Biochemist: The target is an HTH arsR-type domain-containing protein from Betaproteobacteria.

Target sequence: MNNSDEVFEALAACFRVLSEPTRLKIMHAVCEKEMSVSQIVEELGATQTNISRHLGLMHRGGVLLRRKQGSQVYYRLADAAMADICRSVCSRIAGQLDARQPLRGALMKLMPRKRAAARPAPSRAAR

Starting nanobody: QVQLQESGGGLVQAGGSLRLSCAASGNSYSSRSMGWYRQAPGKEREFVAAITYYDVTKYADSVKGRFTISRDNAKNTVYLQMNSLKPEDTAVYYCASYYKEYWGQGTQVTVSS

A model of the two together, with the target as the first chain:
């Protein structure tokens, strides 16, 4: 396997974390607020076993950070990189849909807010 | 923060129907899960129904099959469709946000026999 193949395998592995609806919902749910496993289970309505499996995959994949406090385990988004990728894809899909389609409105409401608060004096002209 | 405004309460005969609405305003993550609670005179406030942002629903046993909770994320509004109403459903109905940090003012539902 040459260096080019290794890079593309690493890129593919990164996108595999995103290619699952439950993991996309988890990422959306935690994008602005840290959540415990039980809170994520309640919000998504899945089993704890299923959610824990997805959380493990996302943690190993570098998408989520894990924190233990007492008997609870909490997850938060490690950084905005994956959310930014998903936001870009949602924006493209919405731009391709007829404005009257219900899916377009739903996609626009679901897109995570862009994280800009950590940048010193971010340029508002950078549209 | 989150402001909740309920509407749709009133007087209805047993067996009838009402639809409650709860409009959420404000820039708040707490609007992701919404619920309805009720309090009859002399009783403790009790859970009625909840819906998460991802459309997962939960109902109290006393209303299951008769009440339906739904939401319109575009309008930030949650609805409670109440069918086959009984006199024991008479109460003040409250809308509440996730974590119950925010409550509406309540709307009276009166079911006459």
């Amino acid at each position: 396997m040459n260096n080019s193949d290794e890079v593309f395998e690493a890129l593919a592995a990164c996108f595999r974390v995103l290619s699952e609806p439950t993991r996309l919902k988890i990422m959306h749910a935690v994008c602005e607020k840290e959540m415990s496993v039980s809170q994520i289970v309640e919000e998504l309505g899945a089993t704890q076993t299923n959610i824990s499996r997805h959380l493990g995959l996302m943690h190993r994949g570098g998408v989520l950070l894990r924190r233990k406090q007492g008997s609870q385990v909490y997850y938060r988004l490690a950084d905005a990189a994956m959310a930014d990728i998903c936001r870009s894809v949602c924006s493209r899909i919405a731009g391709q849909l007829d404005a009257r389609q219900p899916l377009r409105g739903a996609l626009m409401k679901l897109m995570p807010r862009k994280r800009a608060a950590a940048r010193p004096a971010p340029s508002r002209a950078a549209r | 923060q989150v402001q909740l405004q309920e509407s749709g309460g009133g007087l209805v005969q047993a067996g009838g129907s009402l639809r409650l609405s709860c409009a959420a305003s404000g820039n708040s993550y707490s609007s992701r899960s919404m619920g309805w609670y009720r309090q009859a005179p002399g009783k403790e406030r009790e859970f009625v129904a909840a819906i998460t942002y991802y459309d997962v629903t939960k109902y109290a046993d006393s209303v299951k099959g008769r009440f339906t909770i739904s939401r319109d994320n575009a309008k930030n509004t949650v609805y409670l469709q109440m069918n086959s109403l009984k006199p024991e459903d008479t109460a003040v109905y409250y809308c509440a946000s996730y974590y119950k940090e925010y409550w509406g003012q309540g709307t009276q539902v009166t079911v006459s026999s």

Structural biologist: All structures and binding changes here are computed predictions, not laboratory measurements.

Biochemist: Numbering sequentially along each chain, what do the nanobody substitutions p.Tyr29Arg and p.Thr52Arg do?

Structural biologist: Computed binding goes down, so the starting design remains the baseline. Binder Tyr29 lies against target Glu32 and Lys33 and hydrogen-bonds to the Ala29 backbone, while binder Thr52 bonds to the backbone of target Glu43. With both arginines, the nanobody cannot be placed reliably, suggesting that nearby glutamates alone do not make arginine fit.

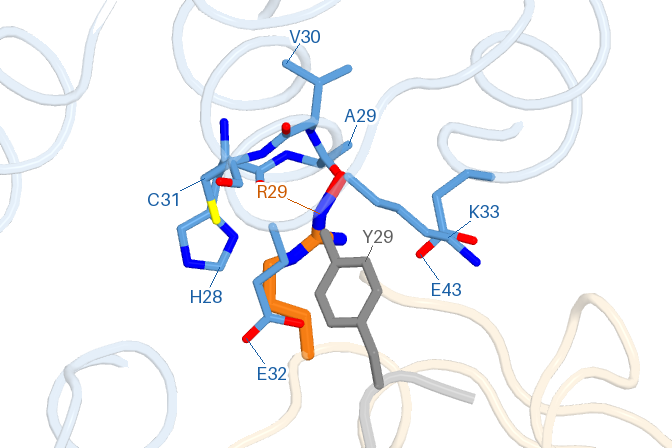
Substitution p.Tyr29Arg, with the old side chain gray, the new one orange, and target residues including Ala29, Glu32 and Lys33 blue. Throughout, dashed lines are the polar contacts of just the one model drawn; the text follows the consensus of the predictions, so the two can differ.

Biochemist: What about p.Tyr54Phe, p.Val56Ile and p.Tyr98Arg?

Structural biologist: That variant is predicted to bind more weakly. Binder Tyr54 hydrogen-bonds to target His28 and the Lys25 and Ala29 backbones, which phenylalanine's side chain cannot do. Binder Val56 touches target Leu44, and binder Tyr98 touches target Glu43. The new arrangement is uncertain, and no single substitution can be blamed.

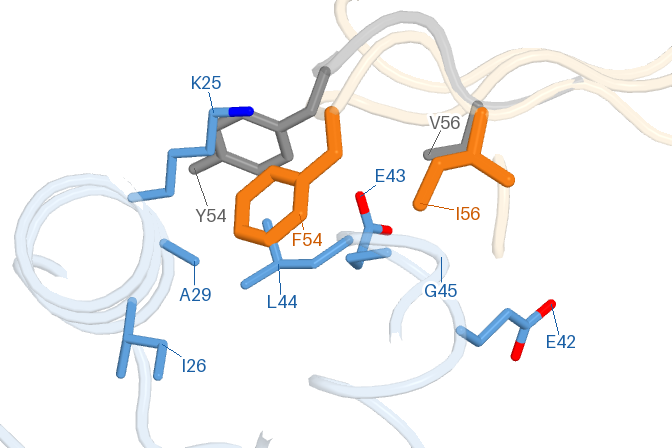
Substitutions p.Tyr54Phe and p.Val56Ile, overlaid on the earlier pose near target Lys25, Ala29 and Leu44.

Biochemist: And p.Ser33His, p.Thr52Lys and p.Tyr54Thr?

Structural biologist: Predicted binding weakens. Binder Ser33 and Thr52 both hydrogen-bond to target Glu43, where larger replacements may crowd, and threonine is probably too small to replace the ring of binder Tyr54. No dependable pose emerges to check this.

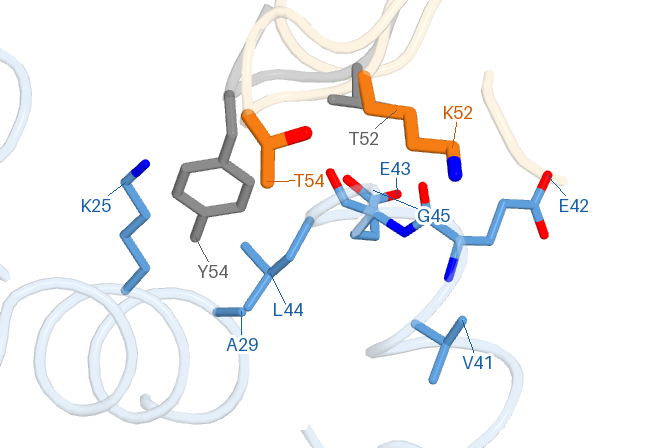
Substitutions p.Tyr54Thr and p.Thr52Lys, overlaid near target Lys25, Glu43 and Leu44.

Biochemist: How does the trial with p.Tyr53Phe and p.Tyr98Asp fare?

Structural biologist: It is predicted to bind more tightly and becomes the baseline. Binder Phe53 keeps target His28 but gives up Lys109 and Leu110, while binder Asp98 has no stable partner. The nanobody shifts, bringing its Ala74 against target Gln101 but losing hydrogen bonds to target Gln39 and Glu43. These contacts do not readily explain the gain.

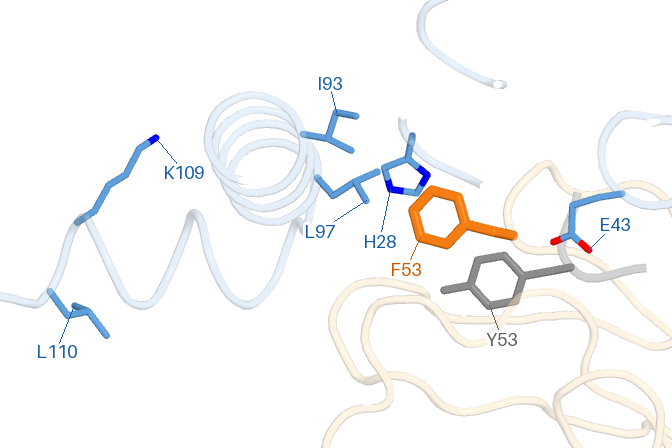
Substitution p.Tyr53Phe with target His28, Lys109 and Leu110.

Biochemist: What follows from p.Ser33Lys, p.Thr52Asn and p.Tyr54Trp?

Structural biologist: Computed binding drops sharply, leaving no trustworthy placement. Tryptophan may be too bulky for the site between target Lys25, Glu43 and Leu44, and asparagine may not reproduce binder Thr52's hold on target Glu43.

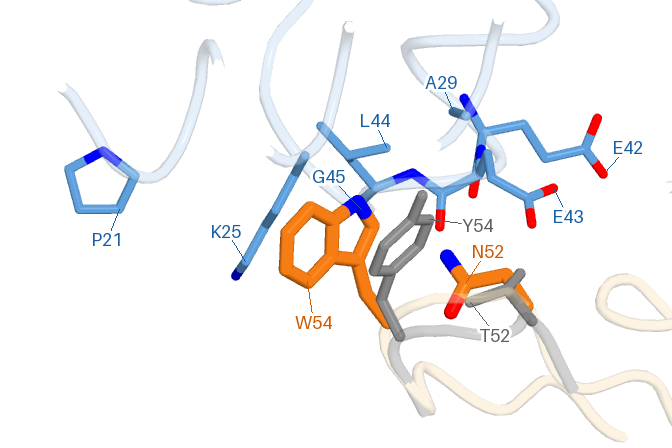
Substitutions p.Tyr54Trp and p.Thr52Asn, overlaid near target Lys25, Glu43 and Leu44.

Biochemist: And p.Arg32Thr, p.Ser33Arg and p.Tyr54Phe?

Structural biologist: Computed binding goes up greatly, making this the baseline. Binder Arg32 sits close to the similarly charged target Lys33; threonine presumably relieves that repulsion and rests against target Ala29 and Glu43. Where serine only grazes target Glu43, binder Arg33 forms a salt bridge with target Glu42. In the shifted pose, binder Phe54 loses tyrosine's hydrogen bonds but still meets target Lys25, Glu43 and Leu44. That substitution also appears in an earlier losing trial, so credit belongs to the combination.

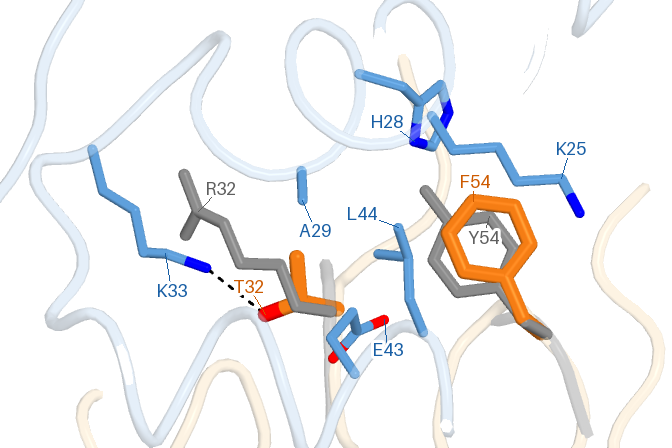
Substitutions p.Tyr54Phe and p.Arg32Thr, with the old binder overlaid on the new pose, near target Lys25, Lys33 and Glu43.

Biochemist: What do p.Phe53Tyr, p.Lys58Trp and p.Lys100Glu do?

Structural biologist: The variant is predicted to bind much more weakly. Binder Tyr53 retains target His28 but loses Leu97, and binder Glu100 lacks lysine's bond to the target Arg127 backbone. Binder Trp58 reaches target Glu42 and Arg119, while binder Thr52 parts from that glutamate, so new contacts may come at the expense of existing ones.

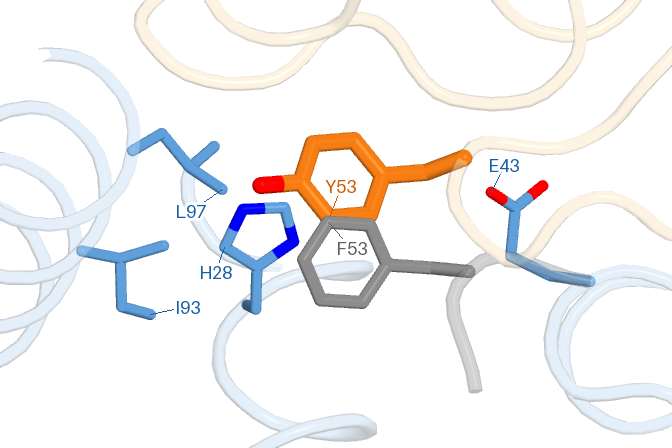
Substitution p.Phe53Tyr with target His28, Glu43 and Leu97.

Biochemist: How about p.Ser31Ile and p.Asp55Gly?

Structural biologist: Predicted binding tightens, and both join the baseline. Neither position contacts the target consistently, before or after, so the effect may come through loop shape. As the nanobody resettles, its Ser30 engages target His28, and its Tyr29 leaves target Ser91 and gains a backbone hydrogen bond to target Glu32.

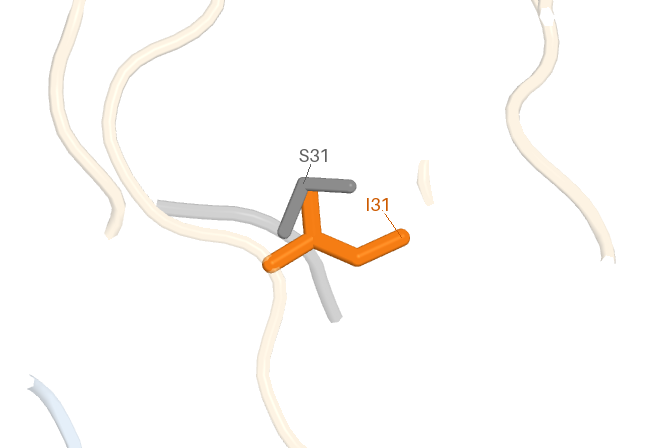
Substitution p.Ser31Ile, with no target residue close enough to draw.

Biochemist: What happens with p.Tyr29Phe and p.Arg33Gln?

Structural biologist: Computed binding goes down. Binder Phe29 preserves the contacts with target Glu32 and Arg87, but binder Gln33 offers target Glu42 a hydrogen bond in place of a salt bridge. Lost charge is a plausible cause, although binder Ser30 and Thr52 also lose contacts.

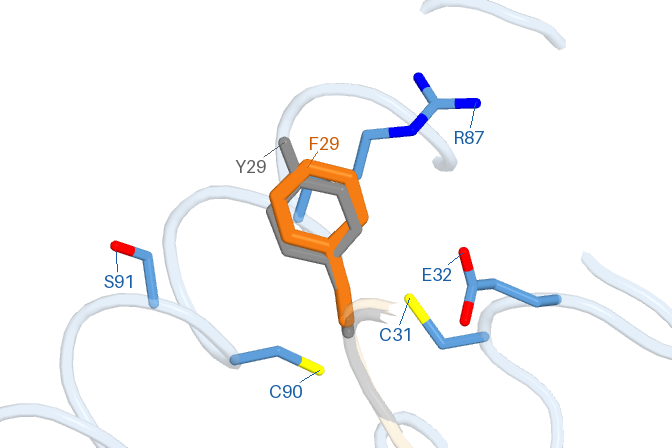
Substitution p.Tyr29Phe with target Glu32 and Arg87.

Biochemist: And p.Ser28Thr, p.Thr52Gly and p.Phe53Gly?

Structural biologist: Much weaker binding is predicted, with the pose unresolved. The glycines remove side chains that cover target Glu42, Glu43 and His28, and they probably loosen the loop too.

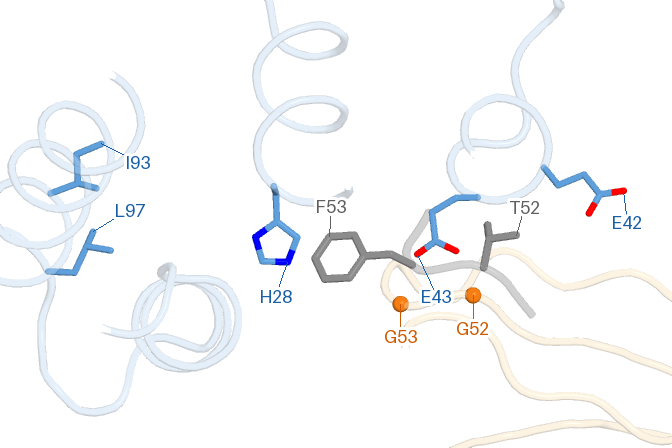
Substitutions p.Phe53Gly and p.Thr52Gly with target His28, Glu42 and Glu43.

Biochemist: What does the trial with p.Tyr29Pro, p.Tyr99Leu and p.Glu101Lys give?

Structural biologist: A large fall in computed binding. Binder Tyr99 spans target Met35, Gln39, Glu42 and Glu43, whereas leucine reaches only Gln39 and loses the hydrogen bonds. Binder Pro29 trades target Arg87 for Cys31 and Cys90, and binder Lys101 finds no lasting partner.

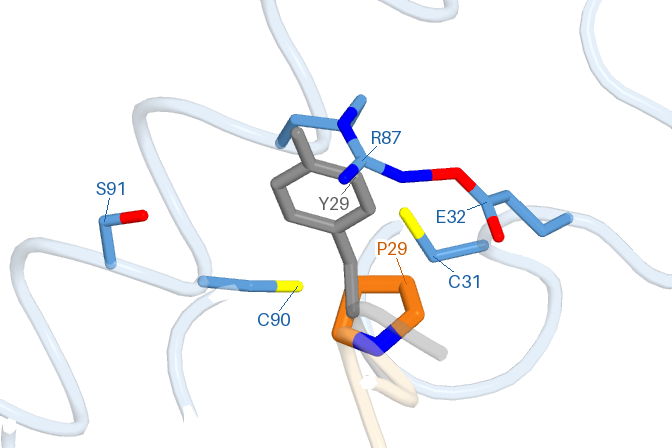
Substitution p.Tyr29Pro with target Cys31, Glu32, Arg87 and Cys90.

Biochemist: What about p.Thr32Asp and p.Arg33Trp?

Structural biologist: This pair is predicted to bind far more weakly, and its placement is unreliable. Tryptophan cannot form the salt bridge to target Glu42. Aspartate brings negative charge where binder Thr32 touches target Glu43, which probably repels it.

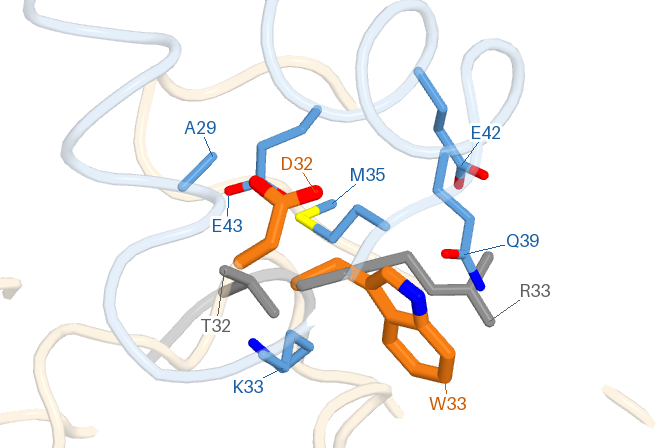
Substitutions p.Thr32Asp and p.Arg33Trp, overlaid near target Lys33, Glu42 and Glu43.

Biochemist: And p.Ser30Asn with p.Thr52Asn?

Structural biologist: Computed binding falls steeply. Binder Ser30 hydrogen-bonds to target His28, and binder Thr52 to the target Glu43 backbone. Asparagine is also polar, but its longer reach may not suit these close contacts; the new geometry is too uncertain to tell.

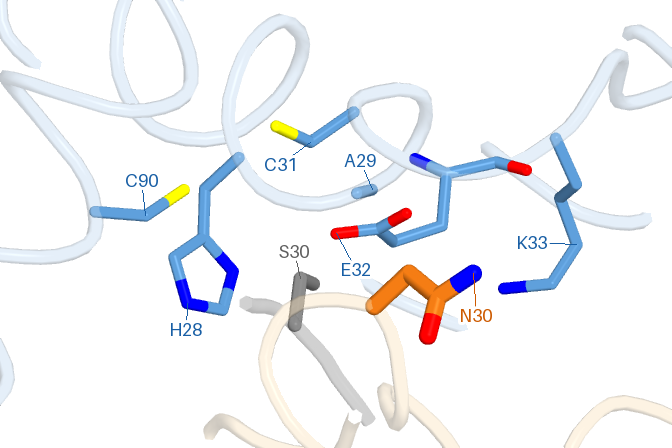
Substitution p.Ser30Asn, overlaid near target His28 and Ala29.

Biochemist: How do p.Ser28Gly, p.Arg33Tyr and p.Asp98Glu fare?

Structural biologist: Predicted binding is far weaker, without a credible pose. Tyrosine removes the charge facing target Glu42. In the baseline, binder Asp98 now forms a salt bridge with target Lys33; glutamate keeps the charge but may misplace it.

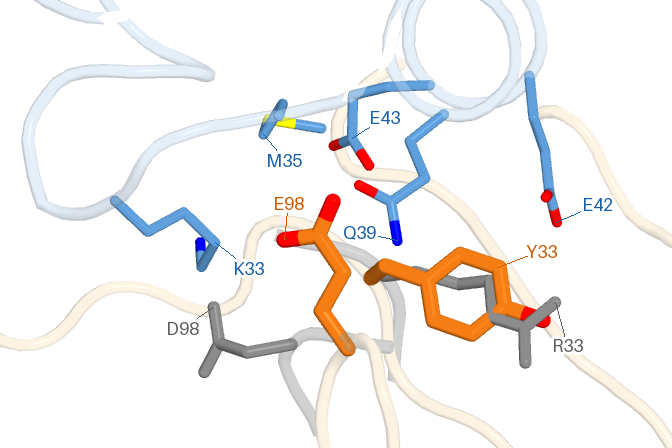
Substitutions p.Arg33Tyr and p.Asp98Glu, overlaid near target Lys33 and Glu42.

Biochemist: What comes of p.Tyr29Thr, p.Arg33Asn and p.Tyr99His?

Structural biologist: Computed binding goes down markedly, and the new contacts cannot be assigned. All three side chains shrink, plausibly falling short of their respective target partners Arg87, Glu42 and Glu43.

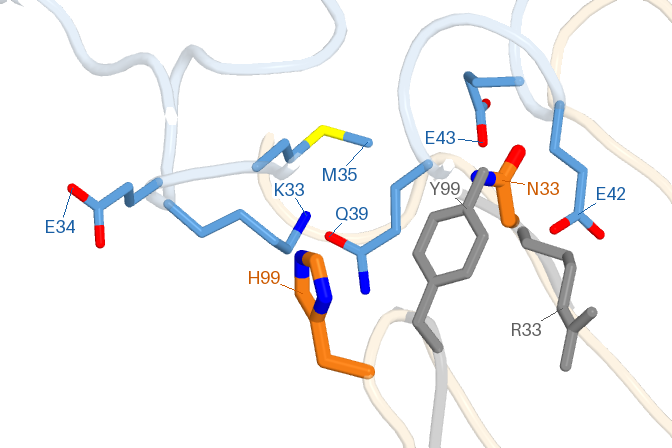
Substitutions p.Tyr99His and p.Arg33Asn, overlaid near target Gln39, Glu42 and Glu43.

Biochemist: And p.Thr32Leu with p.Asp98Asn?

Structural biologist: The nanobody is predicted to bind much more weakly. Its Leu32 adds contact with target Met35 but loses threonine's hydrogen bond to target Lys33, while its Asn98 loses the salt bridge to that same lysine. Leaving this charge without those partners may be costly, though the pose also moves.

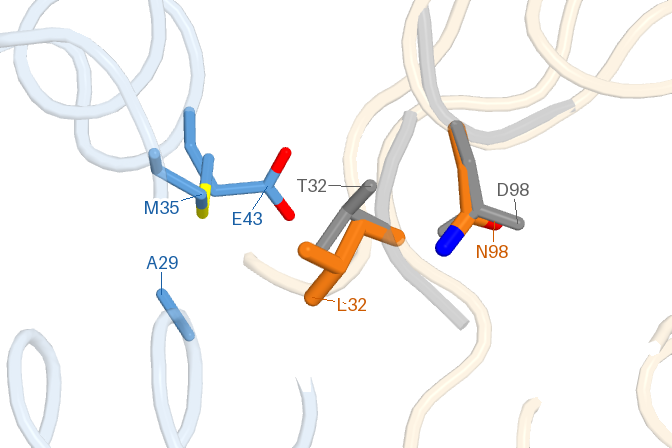
Substitutions p.Thr32Leu and p.Asp98Asn, with the old binder overlaid on the new pose, near target Ala29, Met35 and Glu43.

Biochemist: What do p.Phe54Val and p.Tyr99Phe do?

Structural biologist: Computed binding drops heavily, with no well-defined pose. Valine offers less surface to target Lys25 and Leu44, and binder Phe99 lacks the hydroxyl that probably bonds to target Gln39 and Glu43. Either loss could matter.

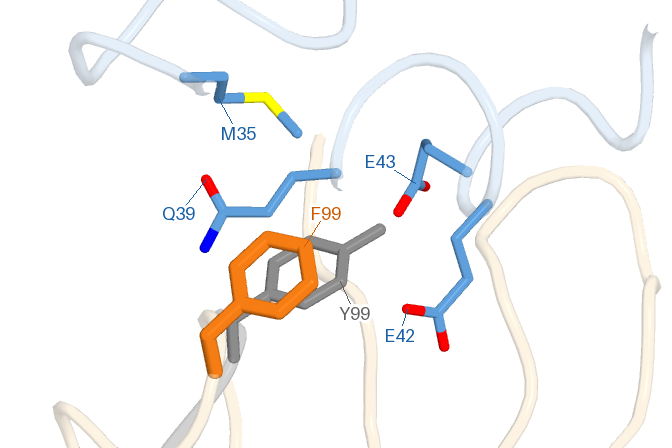
Substitution p.Tyr99Phe, overlaid near target Met35, Gln39, Glu42 and Glu43.

Biochemist: Which design comes out best overall?

Structural biologist: The one carrying p.Ser31Ile, p.Arg32Thr, p.Ser33Arg, p.Tyr53Phe, p.Tyr54Phe, p.Asp55Gly and p.Tyr98Asp. It is predicted to bind far more tightly than the start, with a confidently modelled interface.

Its sequence: QVQLQESGGGLVQAGGSLRLSCAASGNSYSITRMGWYRQAPGKEREFVAAITFFGVTKYADSVKGRFTISRDNAKNTVYLQMNSLKPEDTAVYYCASDYKEYWGQGTQVTVSS

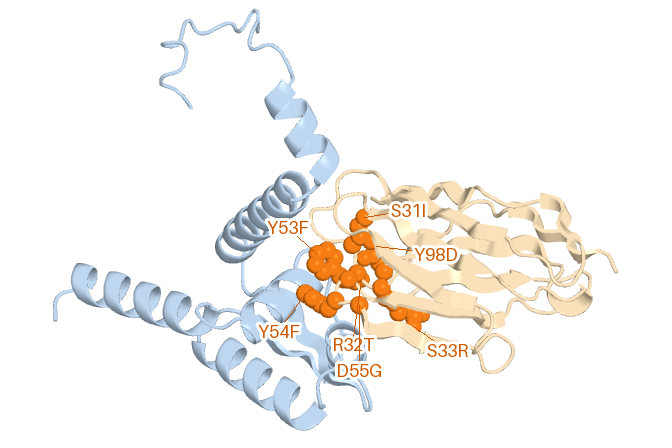
The final complex, with the target pale blue, the binder pale orange and side chains differing from the start as orange spheres.

Biochemist: So what does this target want from a binder?

Structural biologist: The predictions favor matched charges: binder Arg33 facing target Glu42, and binder Asp98 facing target Lys33. They favor small hydroxyl side chains at binder positions 30, 32 and 52, beside target His28, Lys33 and Glu43 respectively. Aromatic rings supply broad contact: binder Tyr29 on target Glu32 and Arg87, binder Phe53 on target His28, binder Phe54 on target Lys25 and Leu44, and binder Tyr99 across target Gln39 and Glu43, where it also hydrogen-bonds.

Because the substitutions come in groups, these individual preferences are inferences. Within that limit, the predictions favor binders that avoid removing the charges at 33 and 98, enlarging 30, 32 or 52, or replacing those rings with smaller side chains.